Q: What surface of the putative transcriptional regulator YdeE does this nanobody cover?

The target: MTIQQHSGFYVVGVAARTDNTAERNGKGKIGEIWHRLLRDNLAAKIPNKLGIDLIAVYTDYEKDHSGQYTYLLGLPVSSIHNVPAKFVAKHIPGGRYAVVTSNRGPVTKVVPETWQRIWSMSVAELGGTRSFRADYEVYDQRSADPEKAQIEVYVGLR

The starting nanobody: QVQLVESGGGSVQAGGSLRLSCAASGVDGVILKMGWFRQAPGKQREFVAAIAMILNSTYYADSVKGRFTITRDNAKNTMYLQMDSLKPEDTAVYYCNALVMGFSGTSEKYWGQGTQVTVSS

A model of the two together, with the target as the first chain:
């Protein structure tokens, strides 16, 4: 686990409003968002792409991890100009982030496991107080095989 | 209920070609990966090729690299295996599988019934 500081950037993709209770109870939106992006190859239609890595964004928190938030799946972009109406743009603020690396394994297991670790960390262990402005997951080449995936979670700090 | 149906198997002479298809139906979720495995009599099922959806990555067993090509048609939930330069050693029952993430966020593998490929010398 490390602390990184970076400038802000935008992610463009498909988004939905949800919460962790709905996601655990089979009324969630995250699976549907992955389906929309992957089935229709919508990533190819995102303008101004900075690369091919997928970014999952948790933002617009009502409160903390127990409340509602917006989940967006998409790509980082150099500009939000001329974004088609079917896509949503979200800003990842510049600042400090705790970078928590998942174990290697099935993506559907290691991602939730990593969030459970994050939620169990003290402020000292995490390296700061969570800001709840934006958090994101990076799906780069290490996640290419969903059965042997490793991802990095960026947790926004105050 | 997820069902995988293979087709395109058959008999060919060494050096010939076959094209296998795997059609997925009843998918209530997201296909994350589809692949082909094969099993010769008396042997364990072995990996042949796969395609993973997150970054559109393809994977091949060393024994088939350069001879087999995996592709997919996302709109039809169908995966294809083009098998060229076939050898008697490729004789096996070929099974497709799919890794599906349900909308609840858990994943499960599904297997087809298999299609026989026989390559005679």
């Amino acid at each position: 686990m490390t602390i990184q500081q970076h400038s802000g950037f935008y992610v463009v993709g498909v988004a939905a409003r949800t919460d962790n209770t709905a996601e655990r109870n089979g009324k969630g939106k995250i699976g549907e968002i992955w389906h929309r992006l992957l089935r229709d190859n919508l990533a190819a239609k995102i303008p101004n792409k900075l690369g091919i890595d997928l970014i999952a964004v948790y933002t617009d928190y009502e409160k903390d991890h127990s409340g509602q938030y917006t989940y967006l799946l998409g790509l980082p972009v150099s500009s939000i100009h001329n974004v088609p109406a079917k896509f949503v743009a979200k800003h990842i603020p510049g600042g400090r982030y705790a970078v928590v690396t998942s174990n290697r394994g099935p993506v559907t297991k290691v991602v939730p496991e990593t969030w459970q670790r994050i939620w169990s960390m003290s402020v000292a262990e995490l390296g700061g107080t969570r800001s709840f402005r934006a958090d994101y997951e990076v799906y780069d080449q290490r996640s290419a095989d969903p059965e042997k995936a490793q991802i990095e979670v960026y947790v926004g700090l105050r | 209920q997820v069902q995988l149906v293979e087709s395109g198997g058959g008999s060919v002479q060494a050096g010939g070609s076959l094209r296998l298809s795997c059609a997925a139906s009843g998918v209530d979720g997201v296909i994350l990966k589809m692949g082909w495995f094969r099993q010769a009599p008396g042997k364990q099922r072995e990996f042949v090729a796969a395609i993973a959806m997150i970054l559109n990555s393809t994977y091949y067993a060393d024994s088939v690299k350069g001879r087999f090509t995996i592709t997919r048609d996302n709109a039809k939930n169908t995966m294809y295996l083009q098998m060229d330069s076939l050898k008697p050693e490729d004789t096996a029952v070929y099974y497709c599988n799919a890794l599906v993430m349900g909308f609840s966020g858990t994943s499960e593998k599904y297997w087809g019934q298999g299609t026989q490929v026989t390559v005679s010398s």

A: It covers a helical patch, including the target's W34, H35 and T108, and an acidic loop running from D140 to E147. Each effect described rests on a model's assessment of the interface, so structures and outcomes are computed, not measured. Numbering is sequential along each chain, with no antibody scheme.

Q: What does Y59→F do in the binder's CDR2?

A: This variant is expected to be a stronger binder and becomes the template, the best design so far. Tyrosine donates a hydrogen bond to the backbone of the target's D145, whereas phenylalanine rests against A144 and D145. Packing here apparently outweighs that bond.

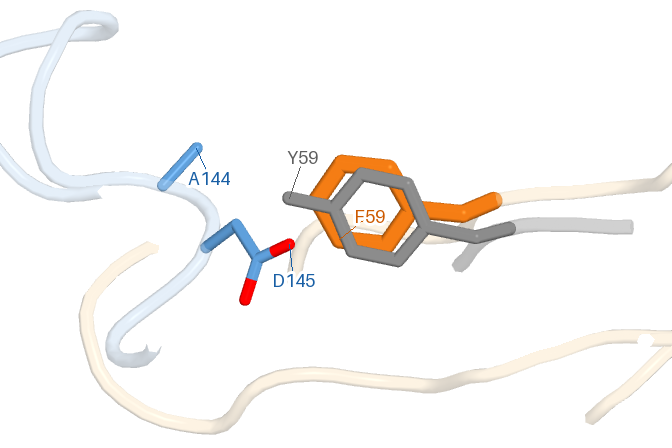
Y59→F beside A144 and D145, with the old side chain gray, the new one orange and target residues blue. Each close-up shows one of several predicted models, with close polar atoms joined by dashes; the text follows the consensus of the predictions, so the two can differ.

Q: And S57→T/V100→I, in CDR2 and CDR3?

A: The prediction is again a stronger binder, and both substitutions enter the template. Serine only grazes the target's Q141 and A144, while threonine, with its extra methyl, packs against A144. Neither residue at 100 holds a steady contact, and the binder's M101 leaves the target's W34. The added packing may help, but neither substitution can be credited alone.

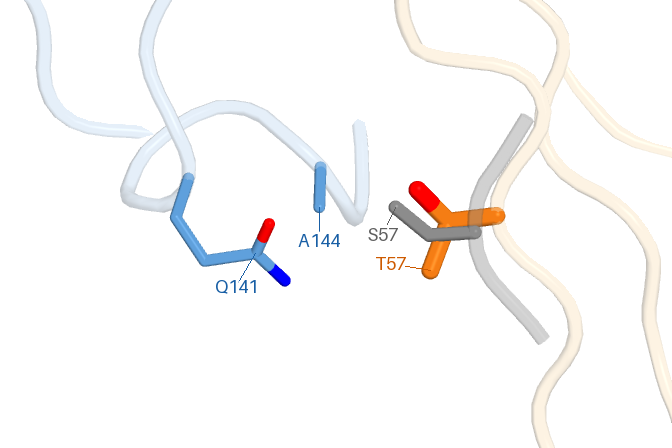
S57→T with the target's Q141 and A144.

Q: What about M53→V in CDR2?

A: A weaker binder is expected, so methionine stays. Valine packs on the target's L38, which methionine only brushes, and the binder's L55 and M101 gain contacts. However, the binder's N74 loses its hydrogen bond to the L38 backbone. These mixed changes give no clear explanation.

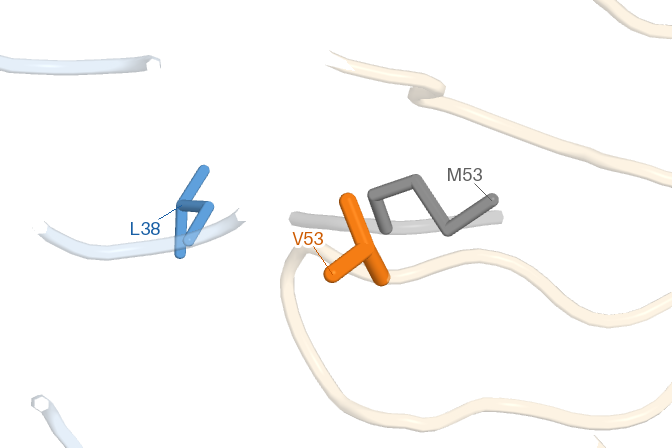
M53→V with the target's L38.

Q: How does L32→P in CDR1 fare?

A: It is expected to be a far weaker binder. Leucine lies against the target's P146, while the proline variant cannot be placed reliably. Proline shortens the side chain and constrains the backbone, and either could disturb this loop.

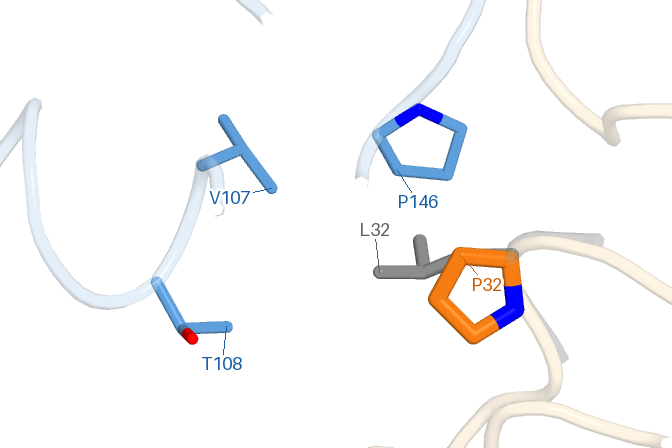
L32→P with the target's V107, T108 and P146.

Q: What follows from I54→Y in CDR2?

A: Predicted binding is much weaker. Isoleucine fits against the target's aromatic W34 and Y139. Tyrosine instead reaches L38 and L54 and hydrogen bonds to the I52 backbone. The binder's L55 moves from D140 and A144 to I52, and the N74 bond disappears. The larger ring seems to displace CDR2.

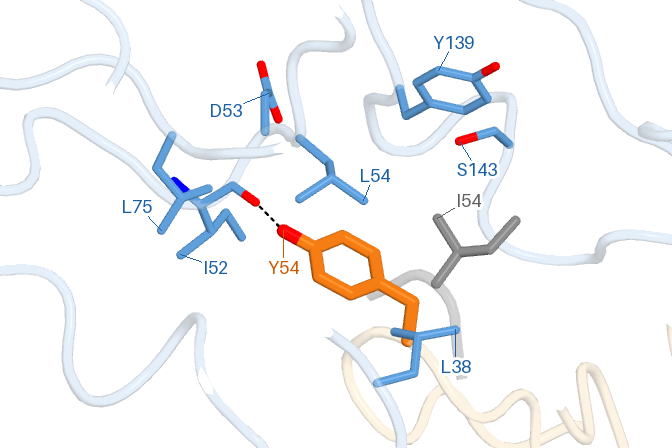
I54→Y among target residues including L38, I52, L54 and Y139.

Q: And F103→K/G105→T in CDR3?

A: The variant is expected to bind about as well as the template, which stays unchanged. Phenylalanine covers the target's G31 and E32, but lysine finds no lasting partner. Threonine skims G31 and T108, much as glycine skims T108. New contacts from the binder's V30 to L38 and M101 to W34 may offset the lost ring.

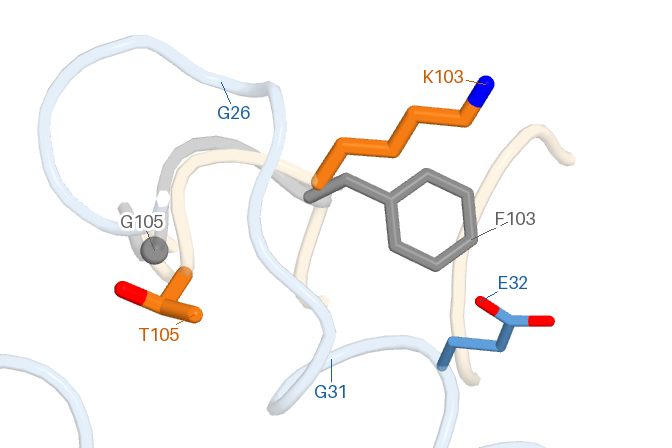
F103→K/G105→T near the target's G26, G31 and E32.

Q: What does L99→A do in CDR3?

A: The model points to a much weaker binder. Leucine packs against the target's P146 and E147, whereas alanine scarcely reaches E147. The lost nonpolar bulk probably leaves a gap beside the proline ring.

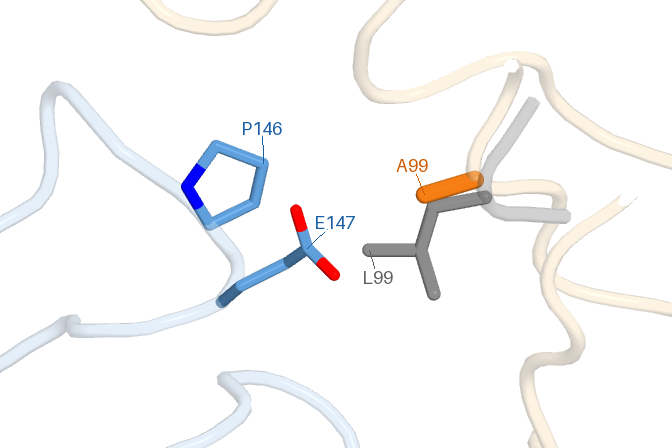
L99→A with the target's P146 and E147.

Q: What about K109→L, also in CDR3?

A: Expected binding falls sharply. Lysine forms a salt bridge with the target's E147, and the leucine variant has no dependable modelled position. Leucine cannot pair with a carboxylate, which suggests that this charge helps anchor the nanobody.

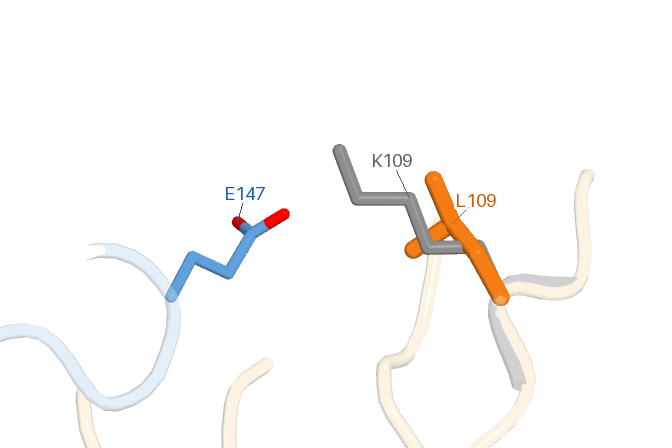
K109→L near the target's E147, with the variant laid onto the template's pose.

Q: How does G29→D in CDR1 turn out?

A: It is predicted to be a weaker binder. Glycine is in only marginal contact with the target's H35, and the aspartate variant makes a backbone hydrogen bond there. Meanwhile, the binder's N74 loses its bond to L38 and F103 leaves G31. Giving up glycine's flexibility may shift neighbouring loops.

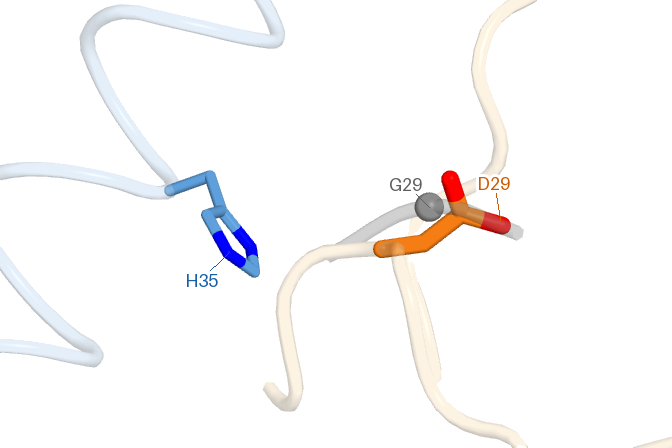
G29→D with the target's H35.

Q: And L55→S in CDR2?

A: A far weaker binder is expected. Leucine packs on the target's D140 and A144. Serine keeps A144 and hydrogen bonds to its backbone, but loses D140. The binder's I54 also trades Y139 for L38, and the N74 bond goes. A small polar group seems a poor replacement for leucine's bulk.

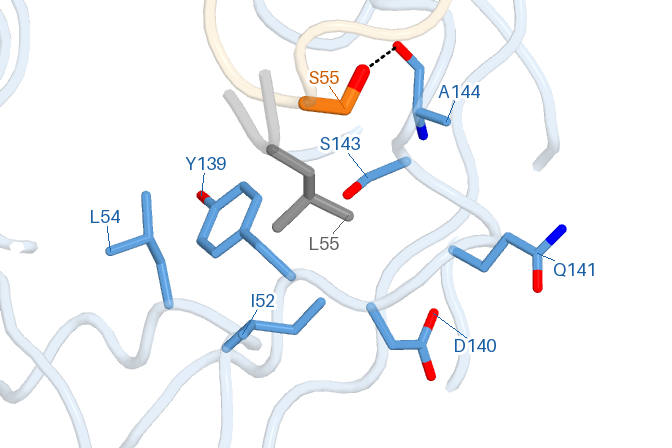
L55→S among target residues including Y139, D140 and A144.

Q: What happens with L32→V?

A: This variant is expected to bind much more weakly. Valine still touches the target's P146, and the binder's M53 and M101 gain contacts with L38 and W34, so the contacts do not explain the drop. Valine's shorter, beta-branched shape may fit less well.

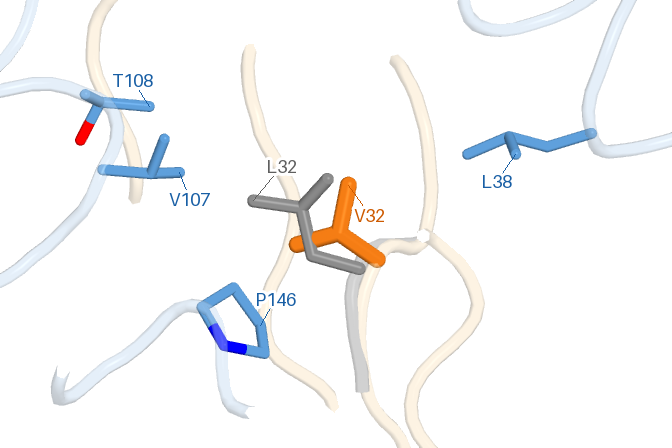
L32→V with the target's L38, V107, T108 and P146.

Q: And L32→F?

A: Predicted binding is weaker, though the loss is smaller than with valine or proline. Phenylalanine keeps the target's P146 and adds W34, L38, V107 and T108. Touching more residues need not mean fitting better, and the three variants together suggest a site suited to leucine's size and shape.

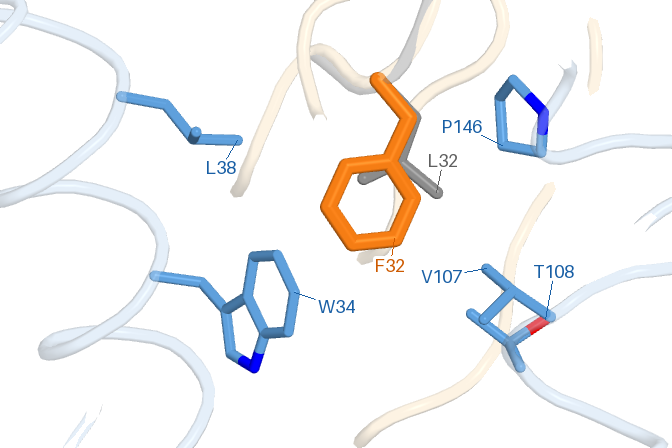
L32→F with the target's W34, L38, V107, T108 and P146.

Q: What does A52→V do in CDR2?

A: It yields a much weaker predicted binder. Alanine sits just within reach of the target's A144 and P146, while the valine complex is too uncertain to interpret. There may be no room for the extra methyl groups.

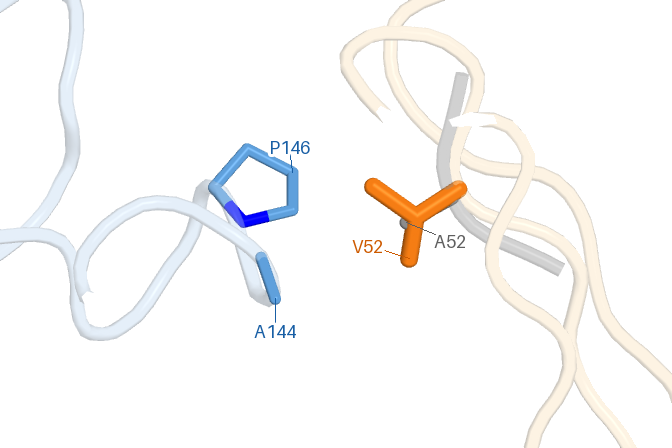
A52→V with the target's A144 and P146.

Q: What about G105→L in CDR3?

A: This is expected to be a stronger binder, and it becomes the template. Glycine hardly meets the target's T108, whereas leucine packs against the helical I30. The binder's M101 regains W34, although the N74 bond is lost. Leucine plausibly covers a hydrophobic spot beyond glycine's reach.

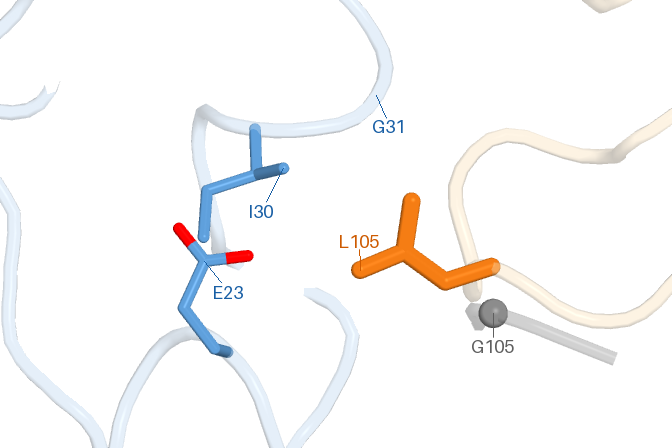
G105→L with the target's E23, I30 and G31.

Q: How does L105→S/K109→Q fare?

A: The expectation is a far weaker binder. The substitutions remove the leucine that packs on the target's I30 and the charge that pairs with E147, and no reliable arrangement emerges. Their effects cannot be separated, though the result agrees with K109→L.

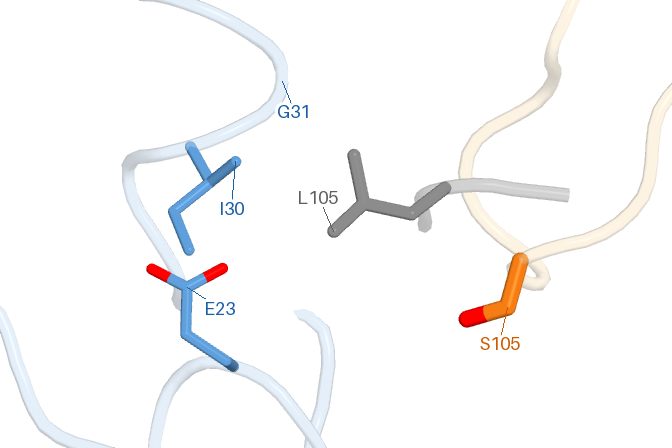
L105→S near the target's E23, I30 and G31, with the variant laid onto the template's pose.

Q: And V30→F in CDR1?

A: Binding is expected to weaken, so valine stays. It nestles against the target's W34, H35 and L38. Phenylalanine keeps H35 and L38 but loses W34, while the binder's A52 settles against P146. The ring may be too large to sit beside the tryptophan.

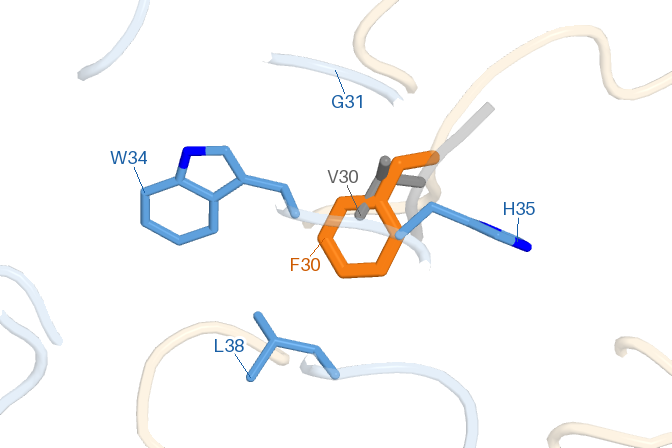
V30→F with the target's G31, W34, H35 and L38.

Q: Which design is best overall?

A: The one carrying S57→T/Y59→F/V100→I/G105→L. It is expected to be a far stronger binder than the starting nanobody, and its interface is modelled with confidence.

Its sequence: QVQLVESGGGSVQAGGSLRLSCAASGVDGVILKMGWFRQAPGKQREFVAAIAMILNTTFYADSVKGRFTITRDNAKNTMYLQMDSLKPEDTAVYYCNALIMGFSLTSEKYWGQGTQVTVSS

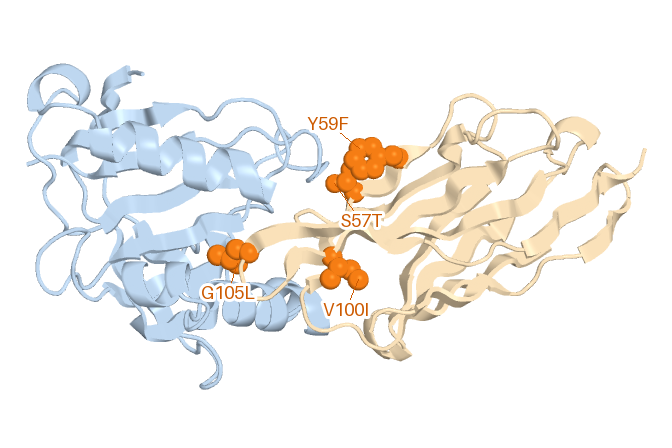
The whole final complex, with the target pale blue, the binder pale orange and side chains that differ from the start as orange spheres.

Q: What does this target want from a binder?

A: At the target's acidic loop, the predictions favor positive charge alongside fitted hydrophobic packing. The binder's K109 pairs with E147, as does K33, which also reaches D145 but is never varied. Leucines at binder positions 32 and 99 cover P146, while L55, T57 and F59 surround A144.

At the helices, the predictions favor aliphatic side chains: the binder's V30 and I54 against W34, and L105 against I30. M101, F103 and S107 complete this face, though F103 may be replaceable.

They disfavor neutralizing binder position 109, shrinking the leucines at 32, 55 or 99, enlarging A52, and putting aromatic rings at 30, 32 or 54. G29 and M53 are also better kept. Here, a new hydrogen bond does not make up for lost packing in the predictions.